Client: Which surface of the Bacillaceae beta-barrel protein YwiB does this nanobody cover?

Target: MNETNGIPVRLRQVAVIRDGAHEETIALELDGIYYIKGETMYLRFAEENELGRVNNVVKIAPDEVTVLRSGAVEMRQTFRCQQEMPGHYKTMFGRWSLATKTDVIEFRYDERRKQGQLFLSYELMLEHERSGRRTLTLTFKGV

Starting nanobody: DVQLVESGGGLVQPGGSLRLSCAASESILIGGIVAWYRQGPGEQRELVAVILDDGIPLYADSVKGRFTISRDNAKNMVYLLMSNLRPEDTAVYYCNRVKGTPWGQGTQVTVSS

Here is the predicted structure of the unmutated complex.
Amino acid sequence: MNETNGIPVRLRQVAVIRDGAHEETIALELDGIYYIKGETMYLRFAEENELGRVNNVVKIAPDEVTVLRSGAVEMRQTFRCQQEMPGHYKTMFGRWSLATKTDVIEFRYDERRKQGQLFLSYELMLEHERSGRRTLTLTFKGV
Amino acid sequence: DVQLVESGGGLVQPGGSLRLSCAASESILIGGIVAWYRQGPGEQRELVAVILDDGIPLYADSVKGRFTISRDNAKNMVYLLMSNLRPEDTAVYYCNRVKGTPWGQGTQVTVSS
């Protein structure tokens, strides 16, 4: 079991959602922790929304990214290029099936500067119907 | 408390379309969780659609593929685009935040041939 020896970071998450003529940008700045286990990097942070506290774990492996949210919202999204990956989303409103069709996964980490960036570009499928194209940029820097 | 105001309802033929609007006096709709509900004659208010803080829209089974919820941050608005309307969609429609604000007057949608 890894201890709580992770490196503290300041992180910025920017999501851009495009659905027809509509575009929405959602930006968050949060404190978090990252650590490395083998070839996999883990980024942990918590956020608050109107439903309550949501804990996030972003698992970055060489060919796969997994985003897990727990607490007021329960969610799993898995990203692999050129594959449609199943997921789920559960809230007080019910449970829904998700799928992601991922075009781009880019991850860069500068160990000397303790800085990293994850970029995802994907199509979100909701209950087997197209729900929009999304990009997610997650930038973090050691504090 | 912020008040949410519904508009855009009306009388429409089956198969028609309407766009409902949910407005607020402040930017509370940006990044918030906003849901549309409806209440038909003699029925309880039921969830129709929700747009989550991460922008993911979720829909009740009865409206999937026909209704679209969206958010316009520049105008501080949440919309419900209703297509292929059916008589069963006749109801008063309400928007609200999930934290609960006082219900507004709603906007009447009537689908009648």

Consultant: It covers strands and loops bearing target Tyr89, Phe93 and Trp96, plus nearby charged residues, mostly through CDR2. Numbering is sequential along each chain, not an antibody scheme. All structures and binding effects here are predicted, not measured.

Client: What happens to binding if we change binder Asp54 to Val?

Consultant: Predicted binding is roughly unchanged, so Asp stays. This CDR2 position loses its salt bridge to target Arg69 and hydrogen bond to Tyr89, but binder Asp53 picks up both, which may compensate.

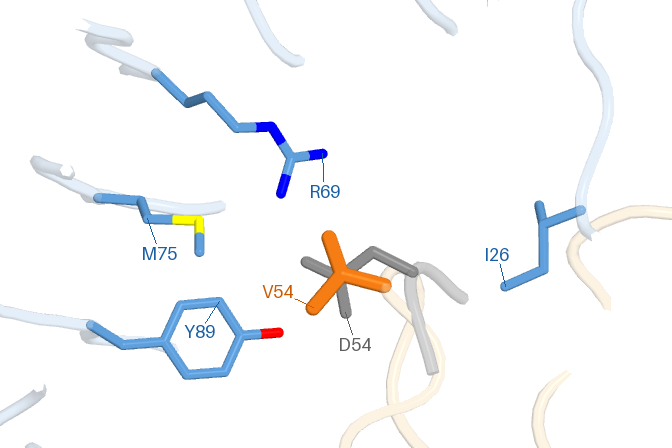
Asp54 to Val near target Arg69 and Tyr89, with the old side chain gray, the new orange and target residues blue. These views use one predicted model apiece and draw its polar contacts as dashes; the text goes by what most predictions agree on, which may be fewer bonds.

Client: Claim: the Tyr59 to Ala variant and the starting design bind about equally. True or false?

Consultant: False; it is predicted to bind better and becomes the current lead. Either CDR2 residue makes a backbone hydrogen bond to target Trp96. The gain may be indirect, perhaps through a new salt bridge between binder Asp53 and target Arg69.

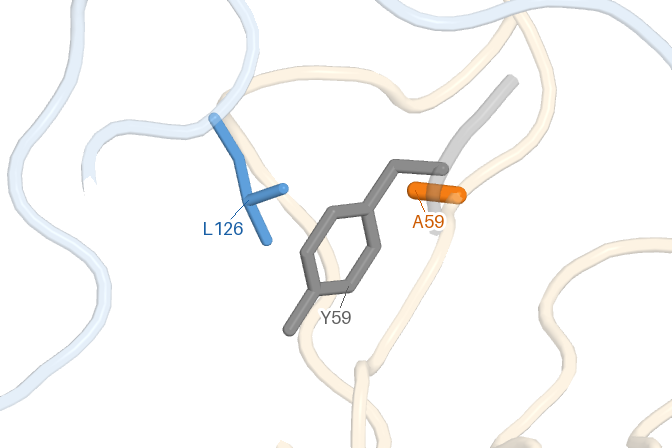
Tyr59 to Ala near target Leu126.

Client: True or false: Leu52 to Val makes this a weaker binder.

Consultant: False; modelled binding barely shifts, and Leu stays. Both side chains rest against target Tyr89 from CDR2, so shortening apparently costs little.

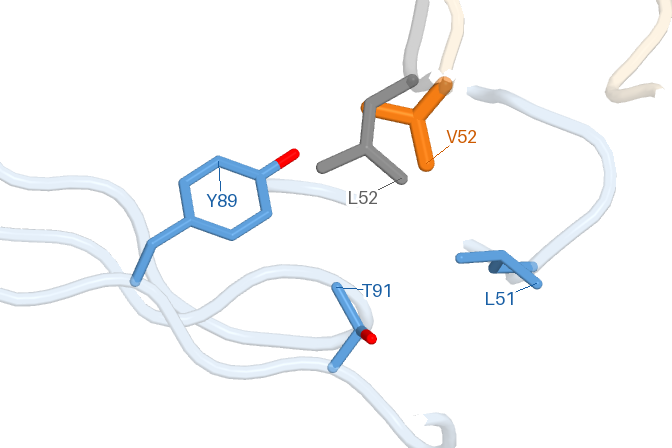
Leu52 to Val near target Leu51, Tyr89 and Thr91.

Client: Would Leu52 to Phe, Pro57 to Lys and Leu58 to Val together be affinity-maturing?

Consultant: Yes, predicted affinity improves, making this the current lead. Phe52 reaches beyond target Tyr89 to Thr91, Phe93 and Trp96, a largely aromatic patch suited to a ring. Lys57 trades contact with target Leu126 for a salt bridge to Asp19, while Val58 retains target Trp96. This round cannot apportion the credit.

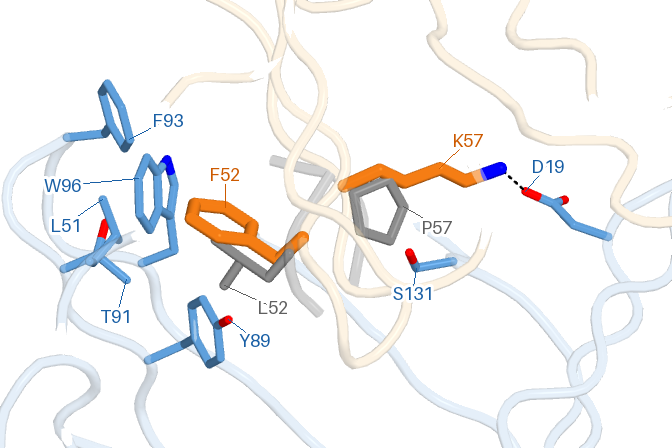
Leu52 to Phe and Pro57 to Lys near target Asp19, Tyr89, Phe93 and Trp96.

Client: If the binder carried Phe52 to Ile, would binding get stronger?

Consultant: No, it is expected to weaken greatly. Ile still touches target Tyr89, Thr91 and Phe93 but misses Trp96, suggesting that the ring's reach and shape matter beyond hydrophobicity.

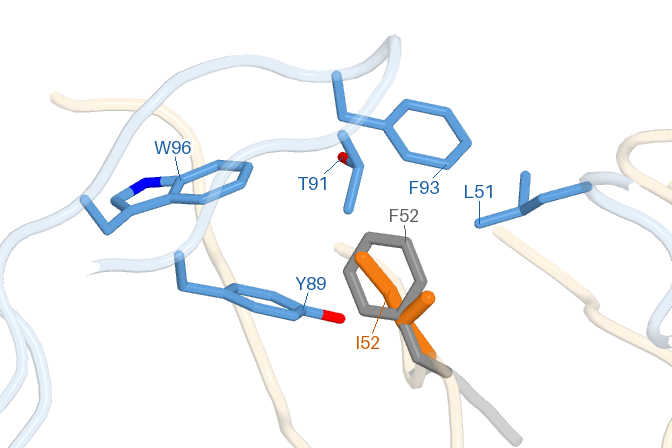
Phe52 to Ile near target Tyr89, Thr91, Phe93 and Trp96.

Client: Does Gly31 to Asn strengthen or weaken the complex?

Consultant: Neither, by prediction, so Gly stays. This CDR1 position makes no lasting target contact either way.

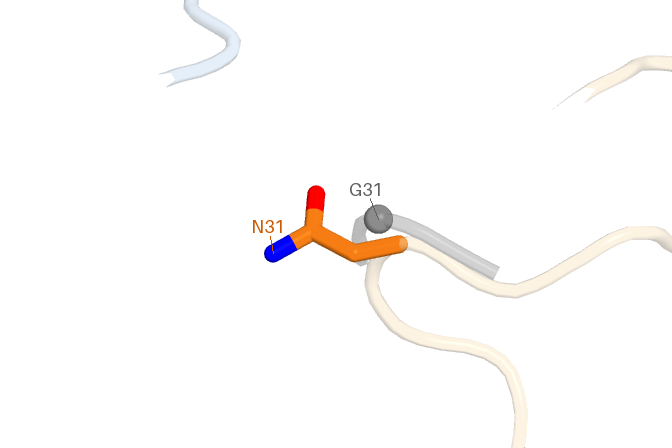
Gly31 to Asn, with no target residue close enough to draw.

Client: What happens if we go with Val50 to Ile?

Consultant: Computed binding improves, and this becomes the current lead. In CDR2, Val only grazes target Phe93, whereas Ile settles against it. The extra carbon probably fills space beside the ring.

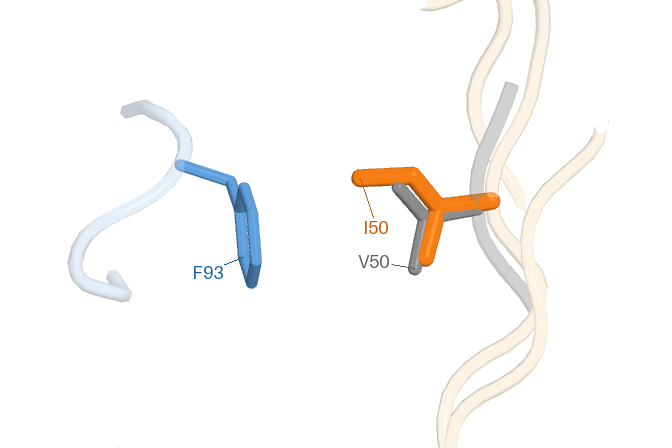
Val50 to Ile beside target Phe93.

Client: Claim: a variant with Ile51 to Met, Phe52 to Tyr and Arg97 to Ile matches the current lead. True or false?

Consultant: False; it is predicted to bind worse. Tyr52 hydrogen-bonds to target Thr91 but loses Phe93 and Trp96. In CDR3, Ile97 gives up a salt bridge to target Glu50, while binder position 51 only skims the surface either way. Either loss could contribute.

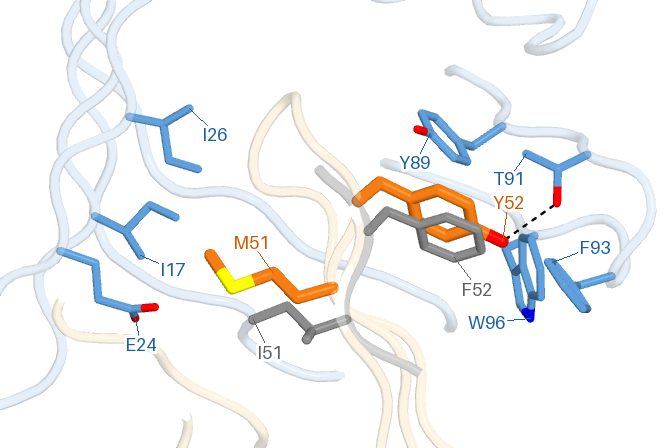
Phe52 to Tyr and Ile51 to Met near target Glu24, Thr91, Phe93 and Trp96.

Client: True or false: Asp53 to Glu weakens binding.

Consultant: True, in the prediction. The longer CDR2 side chain keeps its hydrogen bond to target Asn49, escapes the like charge of Glu47 and gains a salt bridge to Arg69. These seemingly favorable contacts don't explain the decline.

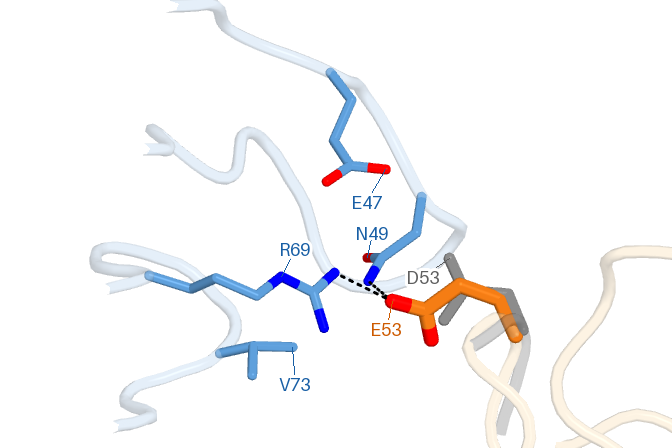
Asp53 to Glu near target Glu47, Asn49 and Arg69.

Client: Would Ile51 to Tyr, Phe52 to Asn and Ile56 to Leu mature affinity?

Consultant: No, they sharply erode predicted affinity. Tyr51 gains a hydrogen bond to target Glu24, and Leu56 adds target Leu124. But small, polar Asn52 keeps only Tyr89 of the target's aromatic patch, a plausible cause that this round doesn't isolate.

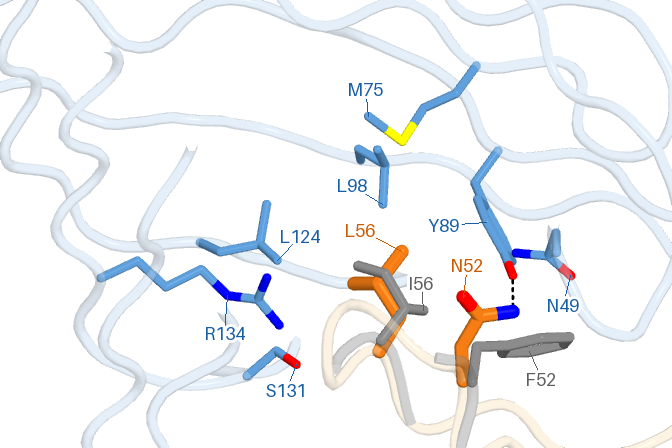
Phe52 to Asn and Ile56 to Leu near target Tyr89 and Leu124.

Client: With Ile33 to Gln, Asp54 to Ser and Val58 to Ile, would binding get stronger?

Consultant: No, modelled binding is far weaker. Gln33 in CDR1 gains a hydrogen bond to target Asn49 but puts a polar group near target Leu51. Ser54 loses the salt bridge to target Arg69, and this time binder Asp53 doesn't replace it. Position 58 keeps its partners. No single substitution can be blamed.

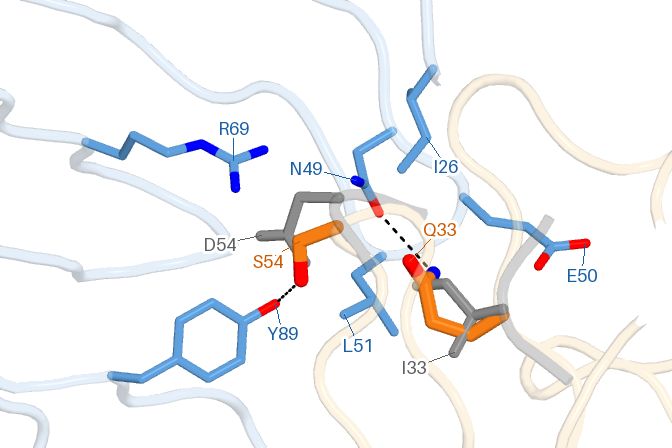
Asp54 to Ser and Ile33 to Gln near target Asn49, Leu51, Arg69 and Tyr89.

Client: Does Lys99 to Asn strengthen or weaken the complex?

Consultant: It is predicted to do neither, so Lys stays. This CDR3 position swaps packing against target Glu50 for a hydrogen bond to its backbone, apparently an even trade.

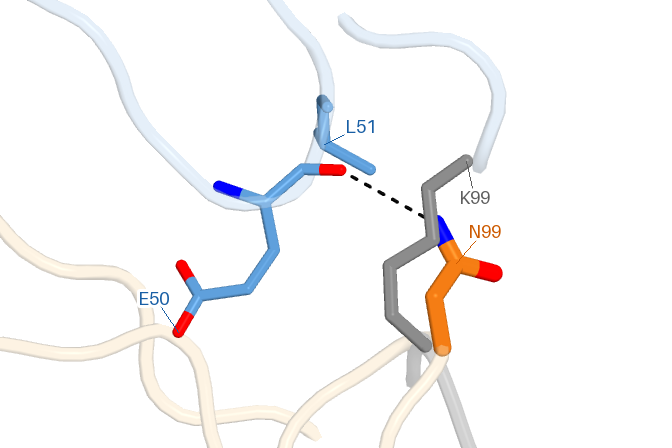
Lys99 to Asn near target Glu50 and Leu51.

Client: What happens with Ile33 to Met, Phe52 to Leu and Ile56 to Val?

Consultant: Computed binding gets weaker. Met33 and Val56 keep their partners and add target Asn49 and Leu126, respectively. Leu52 holds target Tyr89 and Trp96 but loses Thr91 and Phe93, so incomplete coverage of the patch may again matter.

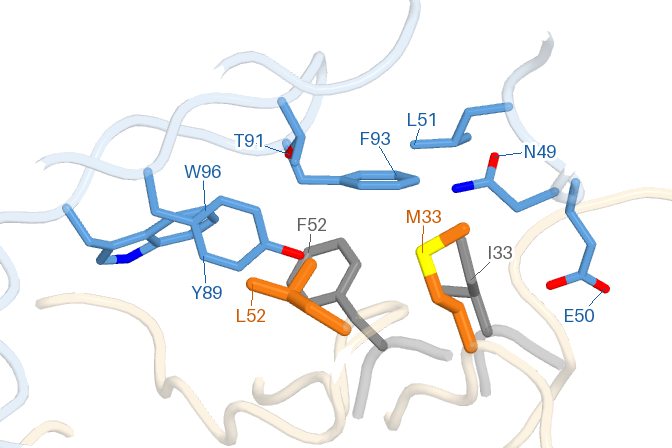
Phe52 to Leu and Ile33 to Met near target Asn49, Tyr89, Phe93 and Trp96.

Client: Claim: combining Ile33 to Gly, Asp54 to Arg and Gly55 to Pro leaves binding about equal. True or false?

Consultant: False; predicted binding is far worse. Gly33 loses packing against target Glu50 and Leu51, along with a backbone hydrogen bond. Arg54 puts a positive charge beside target Arg69, where there was a salt bridge. Pro55 adds contact with target Ile17 and Glu24 but restricts the CDR2 backbone. Any of these could hurt.

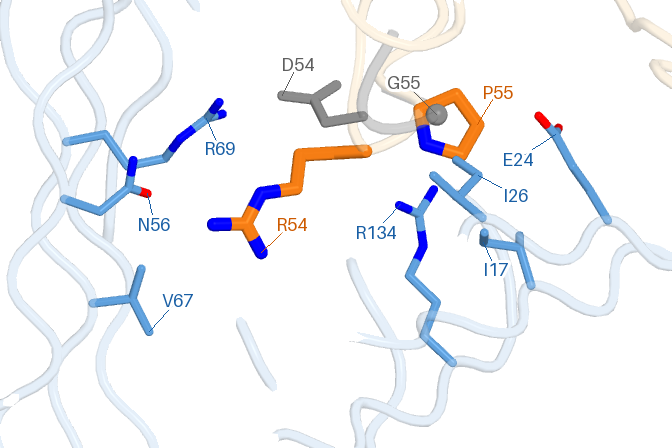
Asp54 to Arg and Gly55 to Pro near target Ile17, Glu24, Arg69 and Arg134.

Client: True or false: Gly55 to Lys alone makes a weaker binder.

Consultant: True, much weaker in the model. The backbone hydrogen bond to target Arg134 disappears and the nanobody shifts, leaving Lys merely brushing target Glu129, Arg130 and Ser131. The original fit probably lacks room for a long side chain.

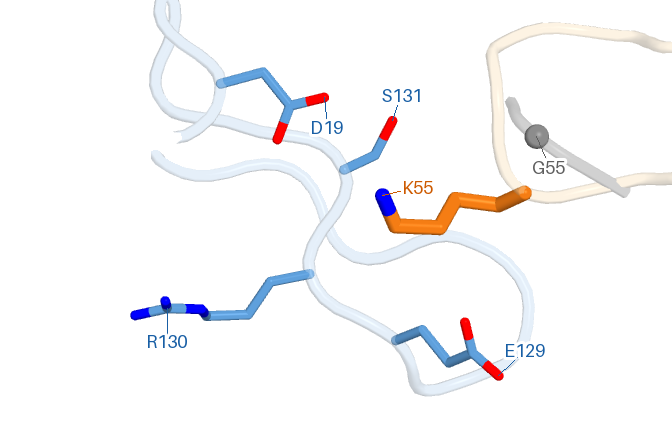
Gly55 to Lys near target Glu129, Arg130 and Ser131, with the old binder laid onto the new pose.

Client: Would Ile33 to Gln, Asp53 to Ser and Ile56 to Glu count as affinity-maturing?

Consultant: No, predicted affinity falls steeply. The variant cannot be placed reliably, so its contacts are unknown. In the current lead, these positions touch target Leu51, Asn49 and Tyr89, respectively; making two hydrophobic contacts polar may be costly.

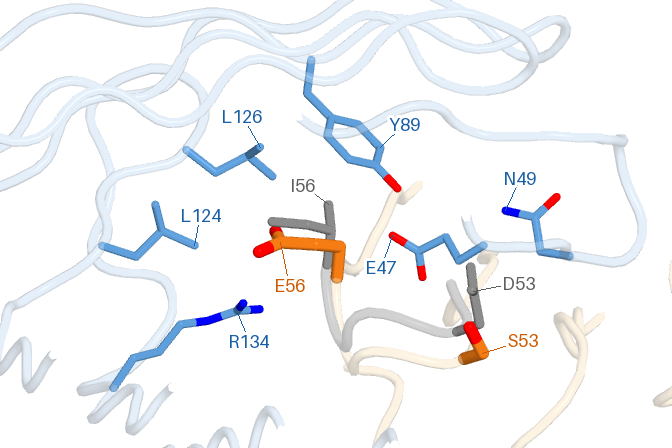
Ile56 to Glu and Asp53 to Ser, laid onto the earlier pose near target Glu47, Asn49 and Tyr89.

Client: If the binder carried Gly32 to Arg, Ile50 to Phe and Gly55 to Pro, would it bind more strongly?

Consultant: No, it is expected to bind far more weakly. Arg32 in CDR1 leans on target Glu50, and Phe50 still meets target Phe93. Pro55 touches target Ile17 but loses the hydrogen bond to Arg134. The earlier proline variant keeps that bond and also fares badly, so glycine's size or flexibility may matter, though neither round isolates proline.

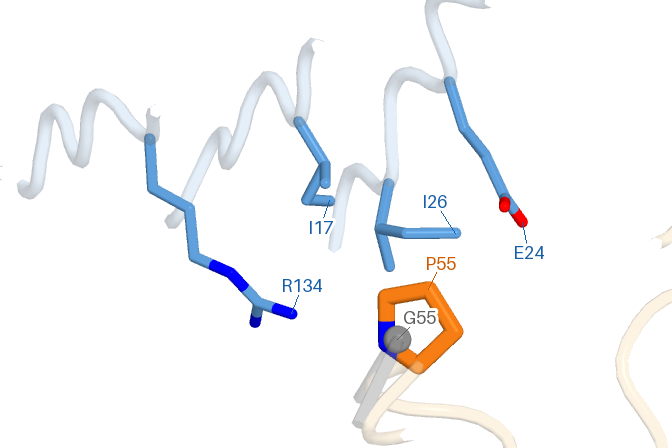
Gly55 to Pro near target Ile17, Glu24, Ile26 and Arg134.

Client: Which design comes out best overall?

Consultant: The one carrying Val50 to Ile, Leu52 to Phe, Pro57 to Lys, Leu58 to Val and Tyr59 to Ala. It is predicted to bind far better than the start, with a confidently modelled interface.

Final nanobody: DVQLVESGGGLVQPGGSLRLSCAASESILIGGIVAWYRQGPGEQRELVAIIFDDGIKVAADSVKGRFTISRDNAKNMVYLLMSNLRPEDTAVYYCNRVKGTPWGQGTQVTVSS

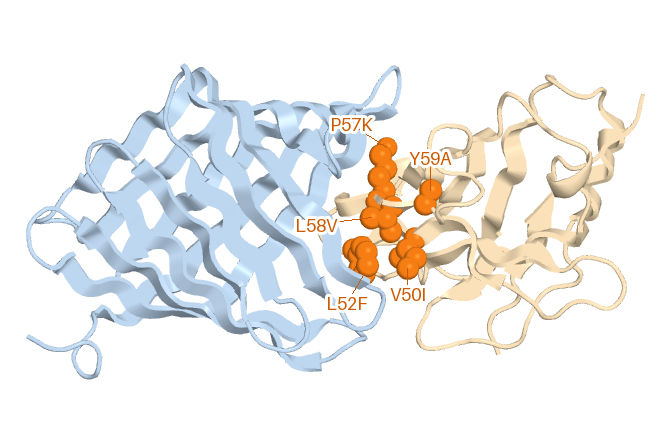
The final complex, with the target pale blue, the binder pale orange and side chains that differ from the start as orange spheres.

Client: So what does this target want from a binder?

Consultant: The predictions favor a CDR2 that covers the target's aromatic patch: Phe at 52 to span it, Ile at 50 against target Phe93, and aliphatic residues at 56 and 58. They also prefer Gly at 55, Asp over Glu at 53, and Ala over Tyr at 59.

Around that core, the favored design rests binder Ile33 on target Leu51 and pairs opposite charges: binder Asp54, Lys57, Lys64, Arg71 and Arg97 with target Arg69, Asp19, Glu127, Glu24 and Glu50, respectively. Not every pair looks essential, since Val is tolerated at 54 in the starting design.

The predictions argue most directly against Ile at 52 and Lys at 55. Less certainly, because the evidence comes from combined substitutions, they disfavor polar residues at 33, 52 and 56, Arg at 54 and Pro at 55.